# Fitting an antibody to a bacterial acetyltransferase

Let's begin with an arginine. It stands on a helix of our target, L-2,4-diaminobutyric acid acetyltransferase from Pseudonocardiaceae, offering a positive charge, hydrogen-bond donors and a long stem to lean against. Our binder is an antibody Fv, with a heavy and a light chain. Every structure here is computed, and every effect on binding is a model's assessment of the interface rather than a measurement.

The target sequence: MWCRDFADTSVVARVDGDAVGFVIAYRRPSAPDTALVWQVAVDASQRGQGLAGALLDNLFTRLVADGVRHLETTITPDNKASIRLFTSFAERWGAELERAELFGSADFPDDGTRHEPEDLYRIGPLLPR

The starting antibody: VH: EVQLQESGPGLVQPSQSLSITCTVSGFSLKYYDIHWVRQSPGKGLEWLGVIDIFSNKSYNAAFISRLSISKDNSKSQVFFKMNSLQTNDTAIYFCVRFTDGEDETSYWGQGTLVTVSA VL: DVLMTQTPLSLPVSLGDQASISCRSSQTLLDSDGEVDLEWYLQKPGQSPKLLIYKVSNRASGVPDRFSGSGSGTDFTLKISRVEAADLGVYYCFQKYGNTYTFGGGTKLEIK

Computed backbone of the complex, before any changes:
């Protein structure tokens, strides 16, 4: 298995030519030292093997070399797997981890749809390695 | 090496408060939740509560009216306080870092015996 | 509250016997990610509890392969294929469903 850039702010992992995981991120236009990770996906066959963490490390090694210093992502409070994934990332990079409620249940219009609250996680500073 | 160590009063009189300090080393409280568990002859192991990496607390419903957990990341210390002790609160008290994500083990302190007696 | 019922309370064995310990939850422990966070601990006299099994069936580091965990949903089993003197003590199951945390009542494994 090996990872290759699909775009400047994204990464894909492949096994035998088949994509088995990816990270999609964007650098924020108003704060280019910050990259927002909006999707991390790992194929069920690869779960439990640290692939998502490895993809994040691979991507951010390149992004930090290019001037990124912070990772941001949104996580629902009940998503224990994502919370652990990004907390472990912060630990590996020796970075501070902060959380702010971005969307509470009261922040959504009552349109008959249930909206899950989301928290903004911010991890940094990320230092070149 | 990951370590947790409890420091408590040993003997407490009924109706008084219990304070225990858990000092951790080998990891940072910025990245790990700390749980409290006690062990008594009558009930074995009981989970009491947790303080998460952001200092949010969750308590066992049976203890929520008299239990308070706090921490100081800069001192690597977690503080356990329980009010209104009675003799059935006599137990060994542990602080614990449970498995999380890809952790393949849990880490327990040695425990501190608290005896509640007149 | 998630209740954990552990049986038997006492399990007398001879060395070399197989032992089987059961733990039942009052509700499914299967989370939204398809994972079950059910653990087994052994506590020997005078020691802190030690993790044997995590996520139903995974042995913790250094745990011999004579320990095995199984189960699904609400029913979980710890088996010890050949009991040794070092295995004597009190066994606890432990669940971590959502933001809830519950120990079973314990099973004392002891010599007949």
């Amino acid at each position: 298995m090996w990872c290759r850039d699909f775009a400047d702010t994204s990464v894909v992992a492949r096994v035998d030519g088949d994509a088995v995981g990816f990270v999609i991120a964007y650098r924020r236009p108003s704060a280019p030292d910050t990259a927002l990770v909006w999707q991390v996906a790992v194929d069920a066959s690869q779960r439990g093997q640290g692939l998502a963490g490895a993809l994040l490390d691979n991507l951010f090694t390149r992004l930090v070399a290019d001037g990124v210093r912070h990772l941001e992502t949104t996580i629902t409070p009940d998503n224990k797997a994502s919370i652990r994934l990004f907390t472990s990332f912060a630990e590996r990079w020796g970075a501070e981890l902060e959380r702010a409620e971005l969307f509470g249940s009261a922040d959504f219009p009552d349109d008959g749809t249930r909206h899950e609250p989301e928290d903004l996680y911010r991890i940094g500073p990320l230092l070149p390695r | 090496e990951v370590q947790l160590q409890e420091s408590g009063p040993g003997l407490v009189q009924p109706s008084q408060s219990l304070s225990i300090t858990c000092t951790v080393s080998g990891f940072s409280l910025k990245y790990y939740d700390i749980h409290w568990v006690r062990q008594s002859p009558g009930k074995g192991l009981e989970w009491l509560g947790v303080i998460d990496i952001f200092s949010n607390k969750s308590y066992n419903a049976a203890f929520i009216s008299r239990l308070s957990i706090s921490k100081d990341n800069s001192k690597s210390q977690v503080f356990f306080k329980m009010n209104s002790l009675q003799t059935n609160d006599t137990a060994i008290y542990f602080c614990v870092r449970f498995t999380d994500g890809e952790d393949e083990t849990s880490y327990w302190g040695q425990g501190t015996l608290v005896t509640v007696s007149a | 509250d998630v209740l954990m019922t552990q049986t038997p309370l006492s399990l007398p064995v001879s060395l070399g016997d197989q032992a089987s310990i059961s733990c039942r939850s009052s509700q499914t422990l299967l989370d939204s990610d398809g994972e079950v966070d059910l653990e087994w601990y052994l506590q020997k006299p005078g020691q802190s509890p030690k993790l044997l099994i995590y996520k139903v069936s995974n042995r913790a580091s250094g745990v011999p392969d004579r320990f095995s965990g199984s189960g699904s949903g609400t029913d979980f089993t710890l088996k010890i294929s050949r009991v040794e003197a070092a295995d004597l003590g009190v066994y606890y199951c432990f669940q971590k469903y959502g933001n809830t945390y519950t120990f079973g009542g314990g099973t004392k494994l002891e010599i007949k």

Numbering runs sequentially along each chain, without an antibody numbering scheme. Residues labeled heavy or light are the antibody's, and all others are the target's.

Our arginine is R84, and it forms a salt bridge with heavy D100 in CDR-H3. In CDR-H1, heavy Y31 lies along the same helix, heavy Y32 meets E91, and heavy K30 pairs with E96. Heavy F54, in CDR-H2, rests on the neighboring strands, while the backbone of light G98, in CDR-L3, hydrogen-bonds to K80.

Each trial makes one or more swaps in the best design so far, which we call the incumbent, and is judged against it.

## Heavy Y31->R/heavy D52->Y

Our first trial is predicted to be very harmful. Heavy Y31 normally packs against T87, A90 and E91, and hydrogen-bonds both to the backbone of A95 and, through its own backbone, to R84. Heavy D52, in CDR-H2, only grazes R99.

The variant has no reliable pose, so we have no new contacts to inspect. Arginine may be a poor substitute for a ring lying on a helix, or the added tyrosine may crowd its neighbors. We keep the starting design.

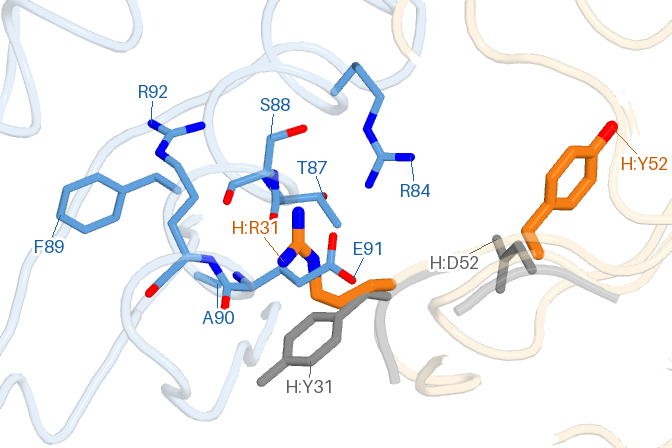
Heavy Y31->R/heavy D52->Y is laid onto the earlier pose near R84, T87, A90 and E91, with old side chains gray, new ones orange and target residues blue. Only one of the repeated predictions is pictured each time, with dashes for its possible hydrogen bonds; the text counts only contacts that most of the models share.

## Heavy F54->M

Methionine here is computed to be strongly unfavorable. The phenylalanine covers L97, E98, R99 and Y121 on the strands. Methionine keeps L97 and R99 but loses E98 and Y121, and new packing between heavy I53 and T87 does not make up the difference. Both side chains are hydrophobic, so I infer that the ring's broad, flat shape matters. The incumbent stays.

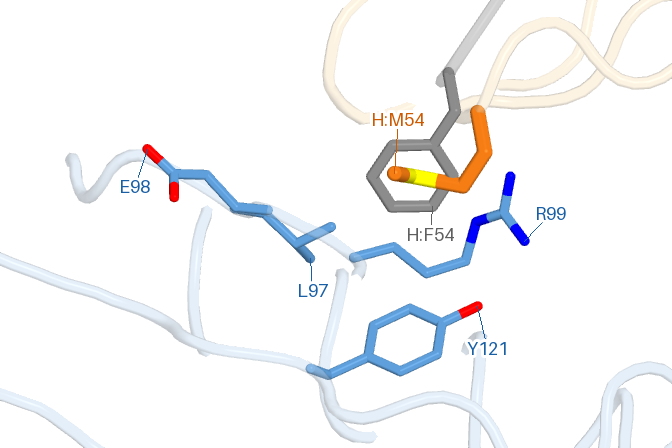
Heavy F54->M is shown with L97, E98, R99 and Y121.

## Heavy K30->R

This swap is predicted to be harmless, though it brings no gain. Lysine forms a salt bridge with E96, and arginine forms it too. Both carry a positive charge on a flexible arm, which seems to be enough for this glutamate. We carry the lysine forward.

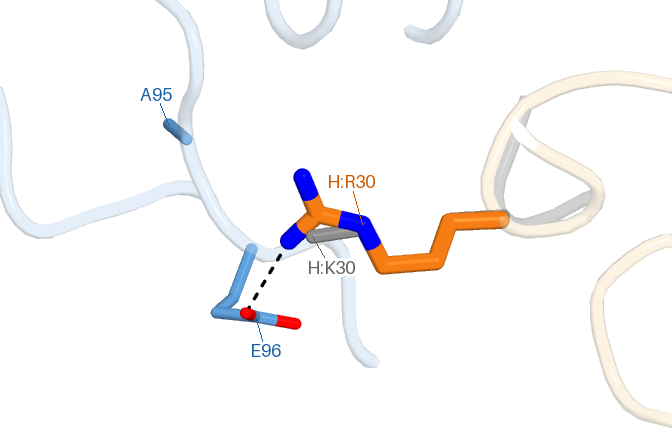
Heavy K30->R appears beside A95 and E96.

## Heavy Y31->I/heavy I53->H

Together, these swaps are computed to be highly unfavorable. Heavy I53, in CDR-H2, only brushes T87 and L97, whereas heavy Y31 has its packing on the helix and its bond to A95. The model cannot place the variant with confidence. Isoleucine lacks tyrosine's reach and hydroxyl, which offers one explanation, but a polar histidine near L97 could also contribute. Neither swap is kept.

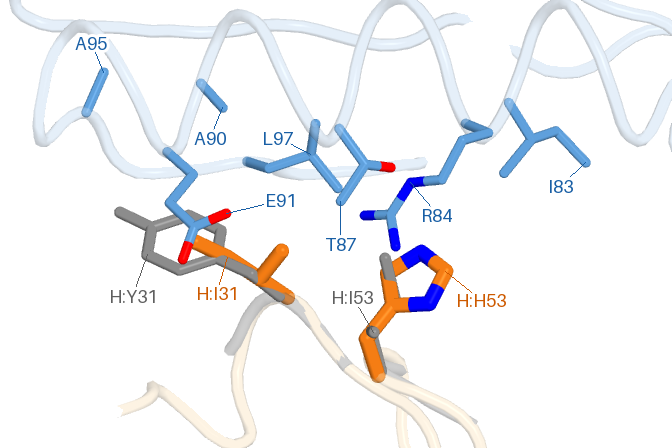
Heavy Y31->I/heavy I53->H is overlaid on the earlier pose, with R84, T87, A90, E91, A95 and L97 among the residues drawn.

## Heavy F54->P/light D33->R

The prediction for this pair is severely harmful, and the pose becomes uncertain. Proline removes the ring that covers the strands and also constrains the backbone of CDR-H2. Meanwhile, light D33 in CDR-L1, which only skims N79 and A81, has its charge reversed near the positive K80. Either change could be costly, and we discard both.

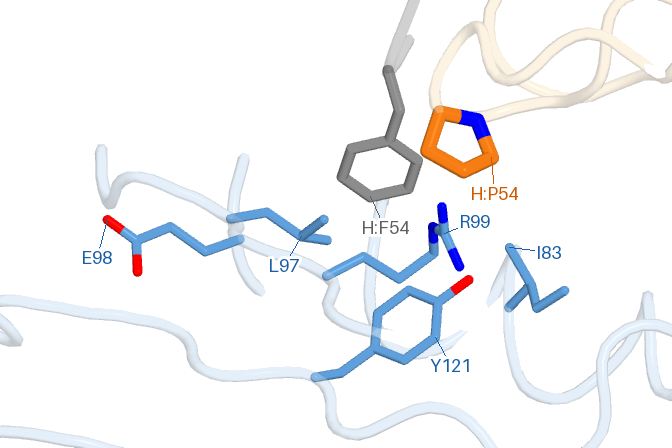
The heavy F54->P swap is shown with I83, L97, E98, R99 and Y121.

## Heavy Y31->N/light G98->P

This trial is computed to be unfavorable by a wide margin, with no dependable pose. Asparagine can hydrogen-bond, but it is probably too short to replace tyrosine along the helix and out to A95. Proline has no backbone NH and far less freedom than glycine, so it may disrupt the bond from light G98 to K80. We cannot divide the blame, and the incumbent stands.

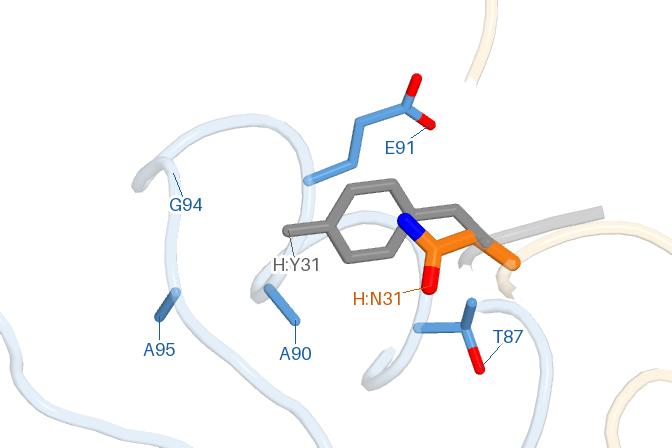
The heavy Y31->N swap is drawn with T87, A90, E91, G94 and A95.

## Light S32->I/light D33->N

These neighboring swaps in CDR-L1 are predicted to be helpful. Before, light S32 has no lasting contact, and light D33 hardly reaches N79 and A81. Afterward, light I32 packs against the target loop at D78 and N79, and light N33 hydrogen-bonds to N79.

The chemistry is plausible. Isoleucine supplies bulk that serine lacks, while asparagine adds a donor and removes a negative charge near D78. The credit belongs to the pair, and this design becomes the incumbent.

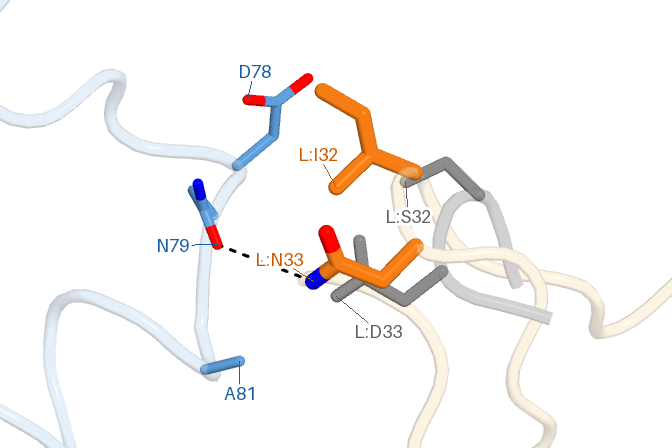
Light S32->I/light D33->N is shown against D78, N79 and A81.

## Heavy K30->W/heavy Y32->W

Two tryptophans in CDR-H1 are computed to be very unfavorable. Tryptophan cannot form the salt bridge that heavy K30 makes with E96. It also changes the size and donor position of heavy Y32, which packs on E91 and hydrogen-bonds to it. No trustworthy pose emerges, so lost charge and crowding both remain guesses. The incumbent is unchanged.

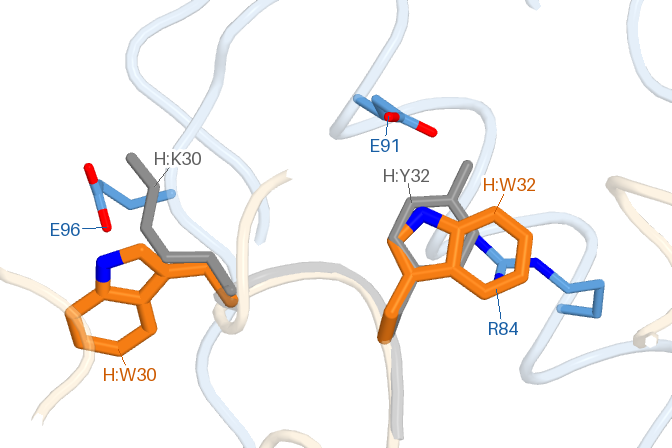
Heavy K30->W/heavy Y32->W is placed on the earlier pose beside R84, E91 and E96.

## Heavy I34->V/light I32->S

Here the swaps are predicted to be harmful. Heavy position 34, in CDR-H1, has no stable contact with the target as either residue. Returning light 32 to serine removes the packing on D78 and N79, and the bond from light N33 to N79 disappears too. Perhaps the isoleucine holds its neighbor in place, although an indirect effect of the valine is possible. We keep both isoleucines.

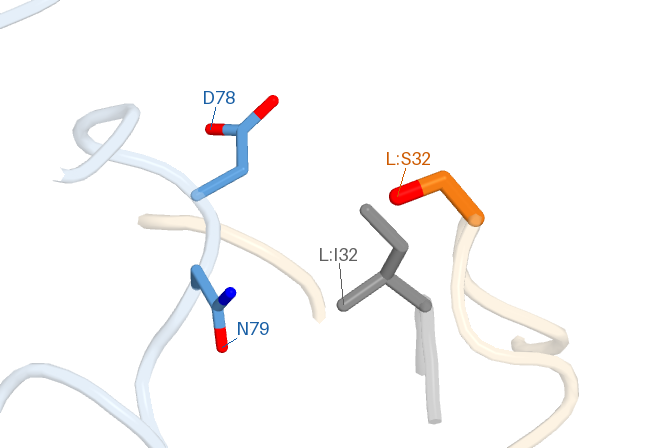
The light I32->S swap is shown next to D78 and N79.

## Light Y101->R

This CDR-L3 swap is computed to be about neutral. The tyrosine only grazes K80, and the arginine makes no sustained contact. Elsewhere, light E35 gains a salt bridge to R47 and light N99 a hydrogen bond to K80. Against that, light G98 loses its bond to K80, and heavy E102 loses one that it makes to S88 in the incumbent. The changes appear to cancel, and the tyrosine stays.

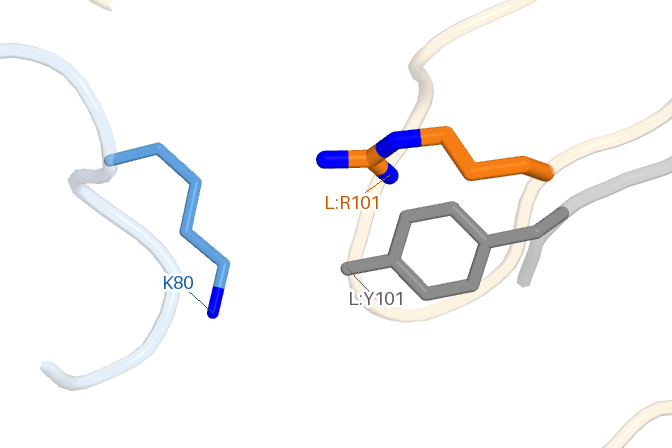
Light Y101->R is drawn with K80.

## Heavy F54->L

Leucine is predicted to be harmful. Like methionine, it holds on to L97 and R99 while giving up E98 and Y121, again suggesting that an aliphatic side chain cannot cover what the ring does. The penalty is less severe than methionine's, though the incumbent has changed since then and the contacts do not explain the gap. We retain phenylalanine.

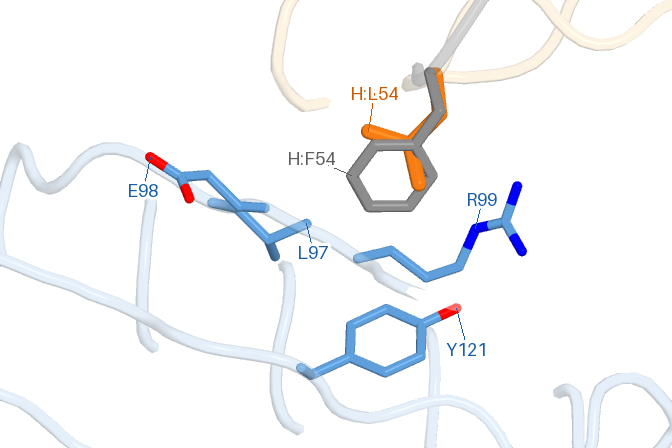
Heavy F54->L is seen against L97, E98, R99 and Y121.

## Heavy Y32->H/heavy T99->Y

The combination is predicted to be harmless, with no clear benefit. Histidine, another ring with a polar group, preserves both the packing and the hydrogen bond at E91. Heavy position 99, in CDR-H3, makes no lasting contact before or after, although neighboring heavy D100 gains a backbone hydrogen bond to R84. We stay with the incumbent.

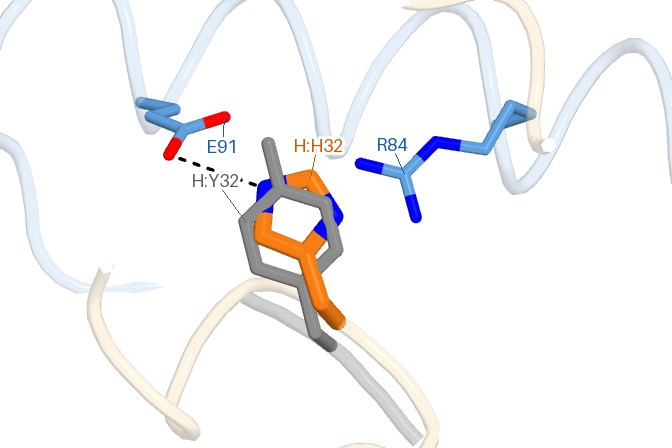
The heavy Y32->H swap is shown with R84 and E91.

## Heavy F54->N

Asparagine is computed to be sharply unfavorable. Where phenylalanine spreads over the strands from L97 to R99 and across to Y121, we now have a short polar amide, and the model finds no convincing pose. This swap is made alone, which strengthens the inference that the patch needs a broad nonpolar face. We set it aside.

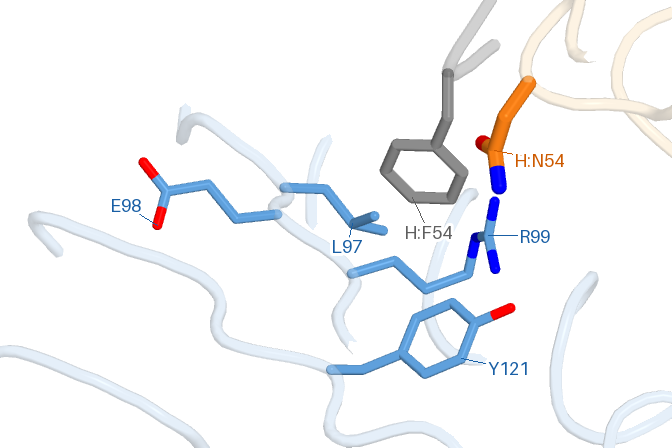
Heavy F54->N is pictured with L97, E98, R99 and Y121.

## Heavy Y32->H

On its own, this swap is computed to be favorable. Histidine packs on E91 and hydrogen-bonds to it just as tyrosine does, so those contacts do not explain the gain. The visible change is in CDR-H3, where heavy E102 trades its hydrogen bond to S88 for packing against R84, L85 and S88.

The smaller ring may let that loop settle onto the helix. The comparison also suggests that heavy T99->Y offset the benefit in the earlier pairing. We have a new incumbent.

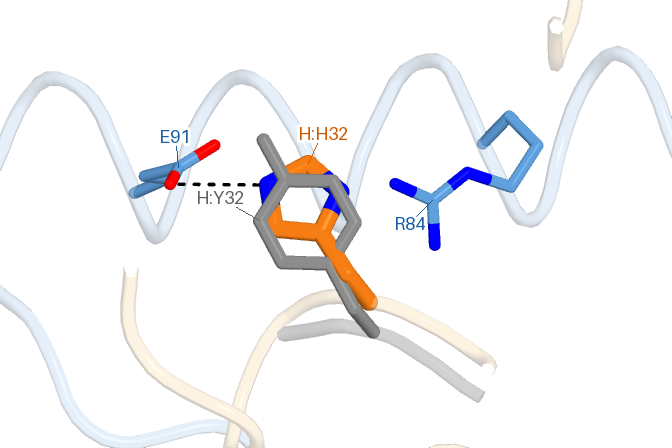
Heavy Y32->H, made alone, appears beside R84 and E91.

## What this target wants

The best design overall carries heavy Y32->H/light S32->I/light D33->N. It is predicted to bind far better than the starting antibody, and its interface is modelled with confidence.

Its sequence: VH: EVQLQESGPGLVQPSQSLSITCTVSGFSLKYHDIHWVRQSPGKGLEWLGVIDIFSNKSYNAAFISRLSISKDNSKSQVFFKMNSLQTNDTAIYFCVRFTDGEDETSYWGQGTLVTVSA VL: DVLMTQTPLSLPVSLGDQASISCRSSQTLLDINGEVDLEWYLQKPGQSPKLLIYKVSNRASGVPDRFSGSGSGTDFTLKISRVEAADLGVYYCFQKYGNTYTFGGGTKLEIK

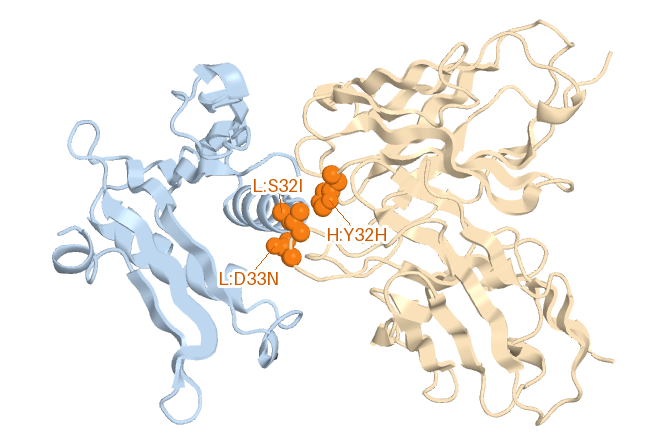
The whole final complex shows the target in pale blue and the antibody in pale orange, with side chains that differ from the start as orange spheres.

On the strands, the predictions favor the flat aromatic face of heavy F54, and a positive charge at heavy 30, either lysine or arginine, opposite E96. Along the helix, they favor histidine over tyrosine at heavy 32, facing E91. They also support keeping heavy Y31, although every replacement there comes with a second swap.

Around our opening arginine, R84, the model places the salt bridge from heavy D100 and packing from heavy E102, neither tested by a swap. At the D78 and N79 loop, the predictions favor a branched hydrophobic residue beside a neutral amide, light I32 and light N33, while the backbone of light G98 holds K80.

They argue against aliphatic or small polar replacements for heavy F54 and, on the weaker evidence of paired swaps, against prolines at heavy 54 or light 98 and tryptophans at heavy 30 and 32. Above all, they favor keeping the rings that lie against the helix and strands while adding contact at the neighboring loop.